# Side-chain replacements in a minibinder against Kelch domain containing 3

The target was Kelch domain containing 3 from Tetrapoda, possibly a single domain of it.

Target sequence: MPRWTVHLEGGPRRVNHAAVAVGHQVFSFGGYCSGEDYETLRQIDVHVFNAVSLRWRKLPPSACIPSKVPYMRYGHTAVLIDDTIYIWGGRNDTEGACNVLYTFTPGNEQWATPRVSGQIPGARDGHSACVFEKTMLFLVDMSS

Starting binder sequence: GLIEIFIASPMRRKGSKEPLPQAVWFKMTIKEVIALFKELKAAGDDEDKVNEVYEKHGFKLPQ

Predicted starting complex, target first:
């Protein structure tokens, strides 16, 4: 099933961001907005929409070790598997395209870099991803 | 053609001396993906069968 982006009043005004619904909350990670800084290696923005209160909020910068938190980026994907959001790919103007897998746990707002093995895909942005089965993830490479 | 997938928390073997991977990336055809998922479903919670399925598809569980 294709993923779609919801644009709501008061929320981020971005394209090529990744958004994931978790319960009554929608988590939005990074994305492109003209005039924003994608050269400085600052933490990725996280915005949360609460479907009960109908309000957006921007999460404060994470206290996690910098290597565990993705830089601000666009063209990445985010998917929910169980209670964990997996973020992959995307690009920043300084670092270029990324091939590191990150996780964000909504319950405690913690970032991590999970231990991965196998045939890690080449760094890329502008790809698509979907979930097949709640415990598994497809990453579908789409030609640009 | 080949597609790229990852599987979160793929291994269920207990007692491994090495830390288990939390995600494993595969590069395989769509037919191989379908077979992998069917075989994993059939293996259920049987750790030995699950590990055999992954090994058949090119990944070995750390010792």
């Amino acid at each position: 099933m294709p993923r779609w982006t919801v644009h709501l009043e008061g929320g981020p005004r971005r394209v090529n961001h990744a958004a994931v619904a978790v319960g009554h909350q929608v988590f939005s990670f990074g994305g492109y907005c003209s005039g924003e800084d994608y050269e400085t290696l600052r933490q990725i923005d996280v915005h949360v929409f609460n479907a009960v209160s109908l309000r957006w909020r921007k999460l404060p910068p994470s206290a996690c070790i910098p290597s565990k938190v993705p830089y601000m980026r666009y063209g990445h994907t985010a998917v929910l598997i169980d209670d964990t959001i997996y973020i992959w790919g995307g690009r920043n103007d300084t670092e270029g395209a990324c091939n590191v897998l990150y996780t964000f746990t909504p319950g405690n707002e913690q970032w991590a870099t999970p231990r991965v093995s196998g045939q890690i895909p080449g760094a890329r942005d502008g790809h698509s991803a979907c979930v097949f089965e709640k415990t598994m993830l497809f990453l579908v490479d789409m030609s640009s | 053609g080949l597609i790229e997938i990852f599987i979160a928390s793929p291994m269920r073997r207990k007692g491994s001396k090495e830390p288990l991977p939390q995600a494993v990336w595969f590069k395989m055809t769509i037919k191989e993906v379908i077979a992998l998922f069917k075989e994993l479903k059939a293996a259920g919670d049987d750790e030995d069968k699950v590990n055999e399925v992954y090994e058949k598809h090119g990944f070995k569980l750390p010792q």

Every structure and binding outcome described here was computed, and none was measured.

1. The starting design served as the first template and received p.Gln22His. In the binder's second strand, Gln22 lay against target Pro114 and Arg115 and hydrogen-bonded to the Arg115 backbone. Relative to the template, the replacement was predicted to be highly beneficial for binding. His22 rested on target Arg115, Val116 and Ser117 and hydrogen-bonded to Ser117. The pose also shifted: binder Glu4 traded its backbone hydrogen bond with target Leu139 for one with Val140, and lost its Pro121 contact and Arg124 salt bridge. Binder Leu2 gained a backbone hydrogen bond with target Met142, and binder Ile3 met target Leu139. The benefit may have come from both the ring's contacts and the realigned first strand. This variant became the template.

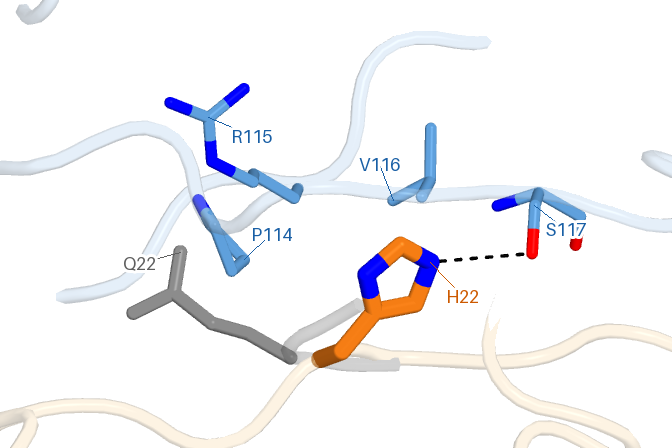
Close-up of p.Gln22His, with the old side chain in gray, the new one in orange, and target Pro114, Arg115, Val116 and Ser117 in blue. The close-ups each come from a single predicted structure, whose polar contacts are dashed; the text follows the consensus of the predictions, so the two can differ.

2. The replacement p.Ala23Trp changed the neighboring strand residue, which formed backbone hydrogen bonds with target Arg115 and Ser117. It was expected to strengthen the complex greatly. Trp23 kept those bonds, packed against target Ile81, Tyr86, Leu101, Pro114 and Met136, and hydrogen-bonded to Tyr86, although binder Lys41 loosened its contact with target Glu133. The large indole probably covered a hydrophobic patch beyond the reach of a methyl group. This variant, carrying both His22 and Trp23, became the template.

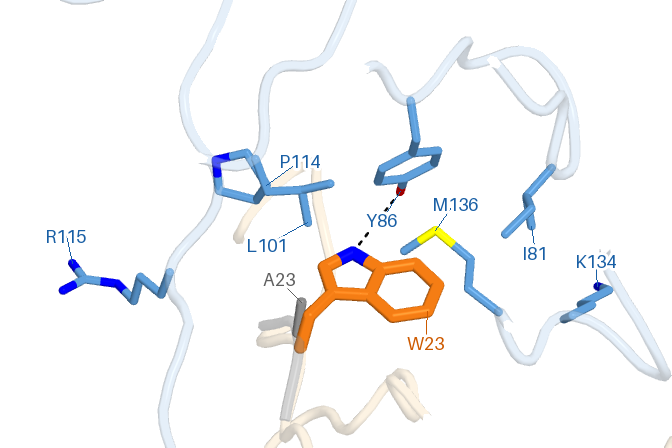
Close-up of p.Ala23Trp among target residues including Ile81, Tyr86, Leu101, Pro114 and Met136.

3. In p.Trp25Asn, the original second-strand residue contacted target Trp88, Gln119, Ile120, Pro121 and Phe138, while its backbone paired with Ser117 and Gln119. The prediction classified this variant as strongly affinity-reducing. No reliable pose emerged, so its contacts could not be read. A small, polar amide presumably could not replace the broad nonpolar surface of the indole, and the template kept Trp25.

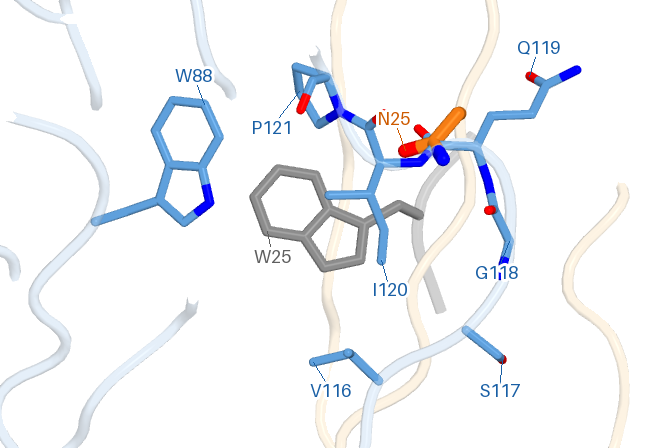
The p.Trp25Asn variant laid onto the template's pose, near target Trp88 and Val116 through Pro121.

4. The replacement p.Lys60Gln removed a positive charge from a binder loop residue that only grazed target Ser117. In terms of predicted binding, it left the binder about on par with the template. Gln60 brushed the same serine, suggesting that neither side chain contributed much. It was not carried forward.

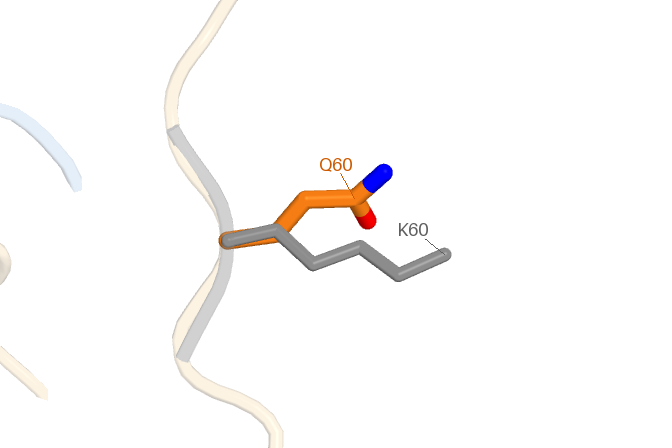
Close-up of p.Lys60Gln, with no target residue near enough to be drawn.

5. In the binder's first strand, p.Ile3Leu altered a residue that rested on target Leu139 and Asp141. Relative to the template, it was predicted to be roughly neutral for binding. Leu3 made only glancing contact with target Val140 and Asp141, so close packing at this position seemed to matter little. The template retained Ile3.

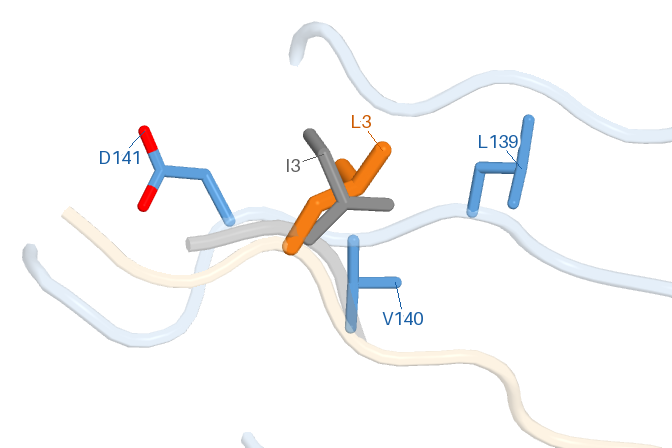
Close-up of p.Ile3Leu beside target Leu139, Val140 and Asp141.

6. At the binder's amino terminus, p.Gly1Ala added a methyl group to a residue in faint contact with target Asp141. It was expected to leave the strength of the complex essentially unchanged. Ala1 found no consistent partner on the target, as might be expected of a mobile chain end, and was not adopted.

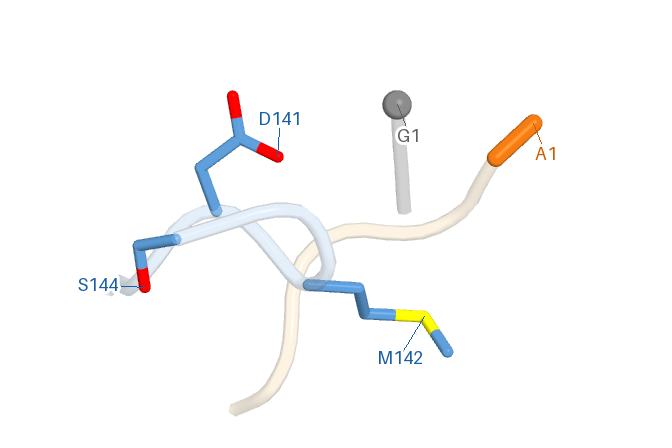
Close-up of p.Gly1Ala with target Asp141, Met142 and Ser144.

7. The replacement p.Glu18Lys reversed the charge of a binder loop residue that formed a salt bridge with target Arg115. Its computed classification was approximately affinity-neutral. Lys18 placed a positive charge near that arginine, so the contacts alone would have suggested a penalty. Water and loop flexibility may have softened both the attraction and the repulsion. The template kept Glu18.

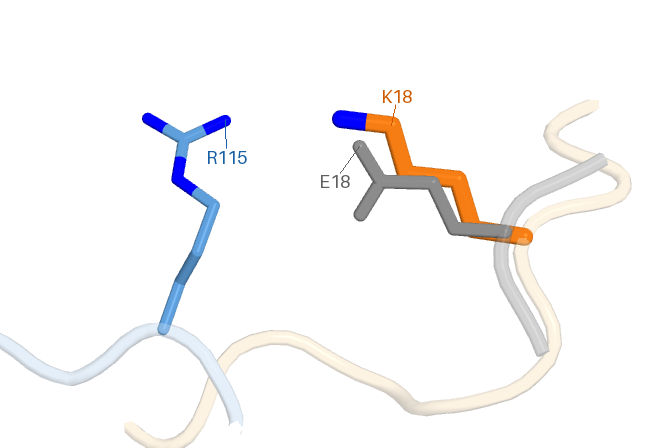
Close-up of p.Glu18Lys beside target Arg115.

8. With p.Ile7Met, the change fell on a first-strand residue that leaned on target Leu137. In terms of modelled binding, it made the binder inferior to the template. Met7 reached target Thr135 as well as Leu137, and binder Val33 also met Leu137, so the contacts did not explain the decline. One possibility was that beta-branched isoleucine supported the strand better than flexible methionine. Ile7 stayed.

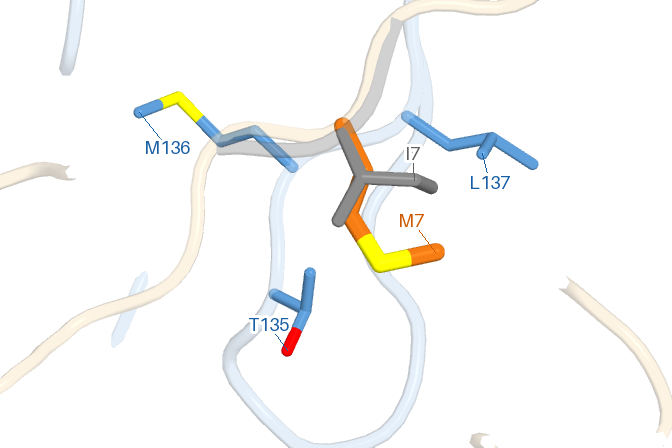
Close-up of p.Ile7Met with target Thr135, Met136 and Leu137.

9. The replacement p.Lys27Phe put an aromatic ring on a second-strand residue whose backbone hydrogen-bonded to target Gln119. Relative to the template, it was predicted to be detrimental to binding. Phe27 kept that bond without adding packing of its own. Elsewhere, binder Glu4 regained its salt bridge with target Arg124, and binder Trp25 reached target Leu101 and Val116. These gains left the outcome unexplained, and the template retained Lys27.

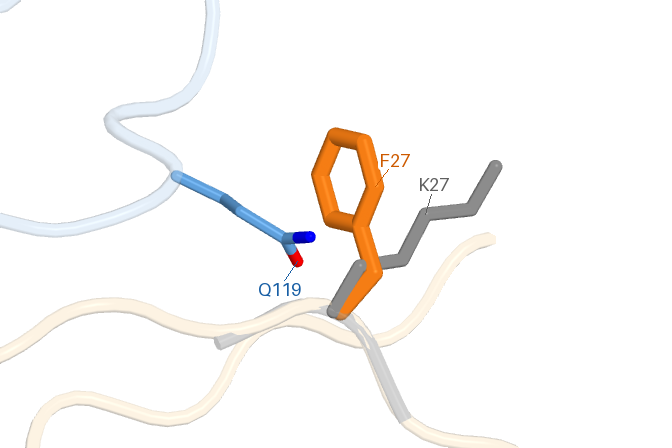
Close-up of p.Lys27Phe beside target Gln119.

10. In p.Ala8Val, the original first-strand alanine sat against target Met136 and shared a backbone hydrogen bond with it. The replacement was expected to weaken the complex greatly. Val8 preserved both interactions and also touched target Phe138, so no lost contact accounted for the drop. Its branched side chain may have crowded a site that fitted a methyl group. The variant was set aside.

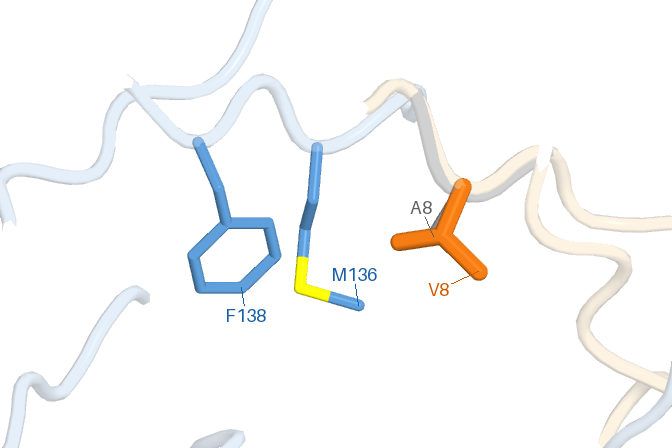
Close-up of p.Ala8Val with target Met136 and Phe138.

11. The replacement p.Pro21Phe lay in the loop just before the binder's second strand, where proline lightly brushed target Tyr86, Pro114 and Arg115. The prediction classed it as strongly affinity-reducing. The variant could not be placed on the target with confidence. Proline restricts the backbone and may have helped position the following strand, or the phenyl ring may simply have lacked room. Pro21 was retained.

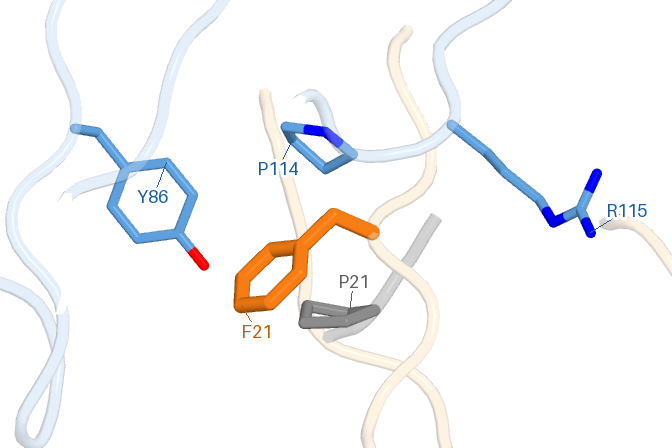
The p.Pro21Phe variant laid onto the template's pose, with target Tyr86, Pro114 and Arg115.

12. In the binder's first helix, p.Lys41His changed a residue that only skimmed target Glu133. For predicted binding, the variant was about level with the template. His41 formed a hydrogen bond with Glu133, but such a bond competes with water and may have brought little net gain. The template stayed as it was.

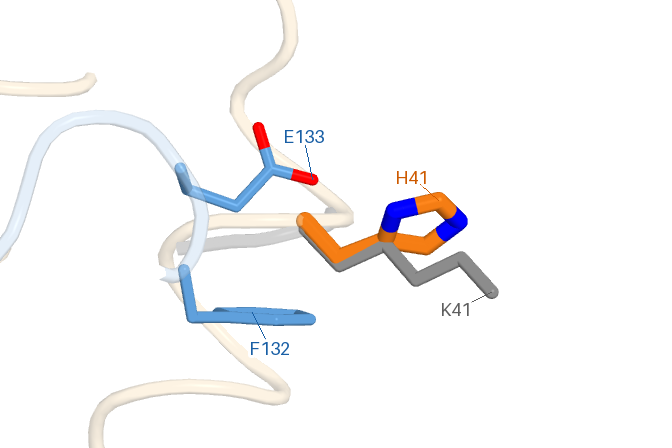
Close-up of p.Lys41His with target Phe132 and Glu133.

13. In the same helix, p.Leu40Phe enlarged a residue that lay against target Glu133. Relative to the template, it was predicted to be highly detrimental to binding. Phe40 held no stable contact with the target. Binder Ile3 and Phe26 lost their packing with target Asp141 and Gln119, respectively, and binder Tyr54 lost its hydrogen bond to target Thr135. In exchange, binder Glu4 formed a salt bridge with target Arg124, and binder Ile7 met Thr135. The ring probably fitted less well than leucine and disturbed the wider interface, and it was not kept.

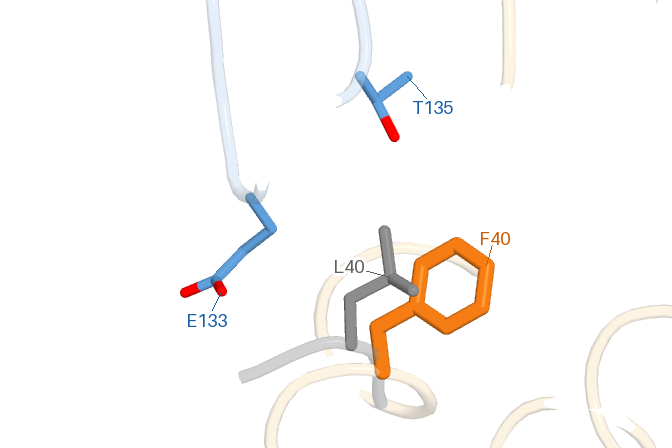
Close-up of p.Leu40Phe with target Glu133 and Thr135.

14. The replacement p.Leu40Tyr started from the same helical leucine resting on target Glu133. It was expected to weaken the complex. Tyr40 stayed against Glu133 and hydrogen-bonded to its backbone. The hydroxyl may have partly offset the cost of an aromatic ring, which would explain a smaller penalty than with phenylalanine. Leu40 remained in the template.

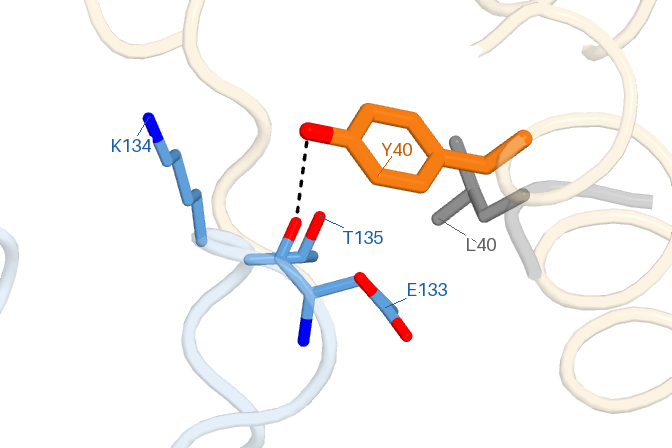
Close-up of p.Leu40Tyr with target Glu133, Lys134 and Thr135.

15. With p.Trp25Leu, an aliphatic side chain took the place of the second-strand indole that lay among target Trp88, Gln119, Ile120, Pro121 and Phe138. In terms of predicted binding, it made the binder far inferior to the template. As with asparagine, no dependable pose was found. Hydrophobicity alone therefore seemed insufficient, and the site probably required the size and flat shape of tryptophan, which was retained.

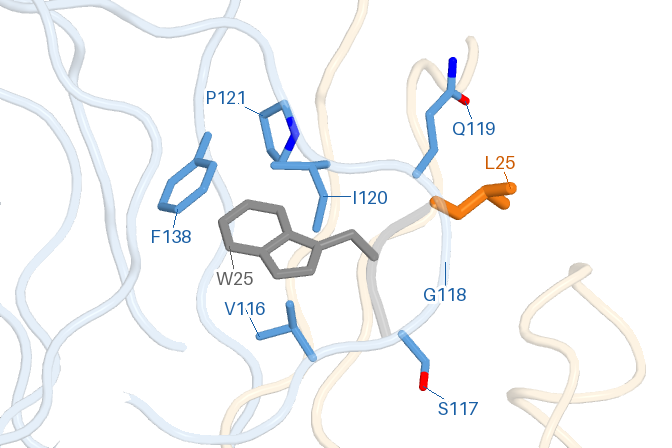
The p.Trp25Leu variant laid onto the template's pose, near target Val116 through Pro121 and Phe138.

16. The replacement p.Ala8Gly removed the methyl group from the first-strand alanine that both touched target Met136 and paired with its backbone. Its computed classification was strongly affinity-reducing. Gly8 lost the hydrogen bond and only grazed target Thr135 and Met136. Binder Pro10 moved from target Lys134 to Ile81, and binder Trp23 gained target Val116, while binder Ile3 and Leu20 lost target Asp141 and Thr103, respectively. Glycine probably loosened the strand, so alanine appeared to offer a balance between too much flexibility and the bulk of valine. The template kept Ala8.

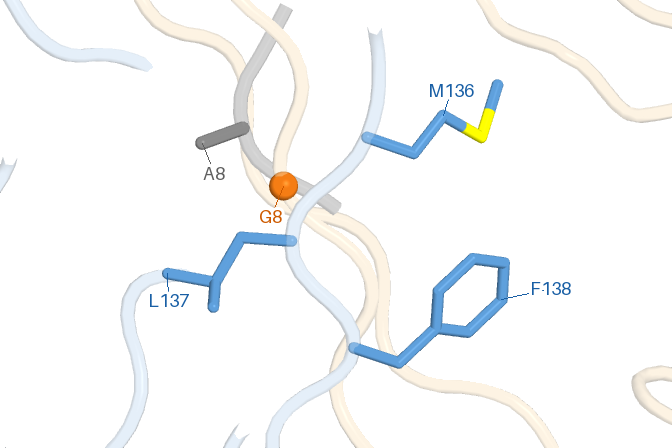
Close-up of p.Ala8Gly with target Met136, Leu137 and Phe138.

The best design overall was p.Gln22His + p.Ala23Trp. It was predicted to bind far better than the starting design, and its interface was modelled with confidence.

Final binder sequence: GLIEIFIASPMRRKGSKEPLPHWVWFKMTIKEVIALFKELKAAGDDEDKVNEVYEKHGFKLPQ

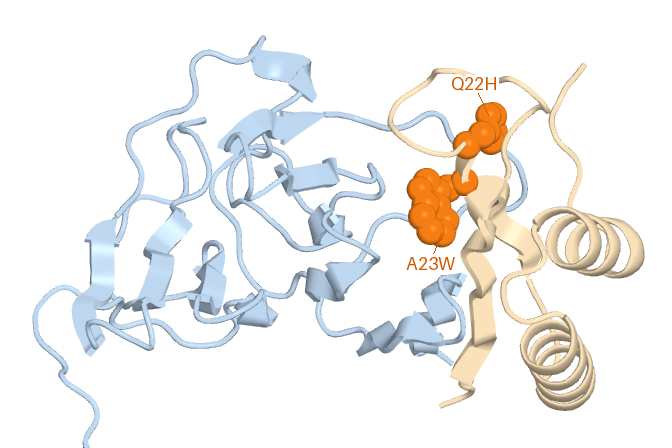
The whole final complex, with the target in pale blue, the binder in pale orange, and the side chains of p.Gln22His + p.Ala23Trp as orange spheres.

The predictions favored a binder that paired one strand with the target backbone from Met136 to Met142 and another with Arg115 to Gln119. On the binder's second strand, they favored histidine at 22 to bond with target Ser117, tryptophan at 23 to cover the patch around target Tyr86 and Leu101, and tryptophan at 25 to fill the space by target Trp88, Pro121 and Phe138. Among the residues compared, they also preferred branched Ile7, small Ala8, rigid Pro21 and aliphatic Leu40 in the binder. Its Ile5, Phe6 and Phe37 supplied further hydrophobic contacts but were never varied.

Binder positions 1, 3, 18, 41 and 60 each tolerated the one replacement tried, without clear predicted gain. The predictions argued against shrinking Trp25, changing the size of Ala8 in either direction, placing methionine at 7, or introducing the aromatic rings tried at 21, 27 and 40, even where such changes added contacts.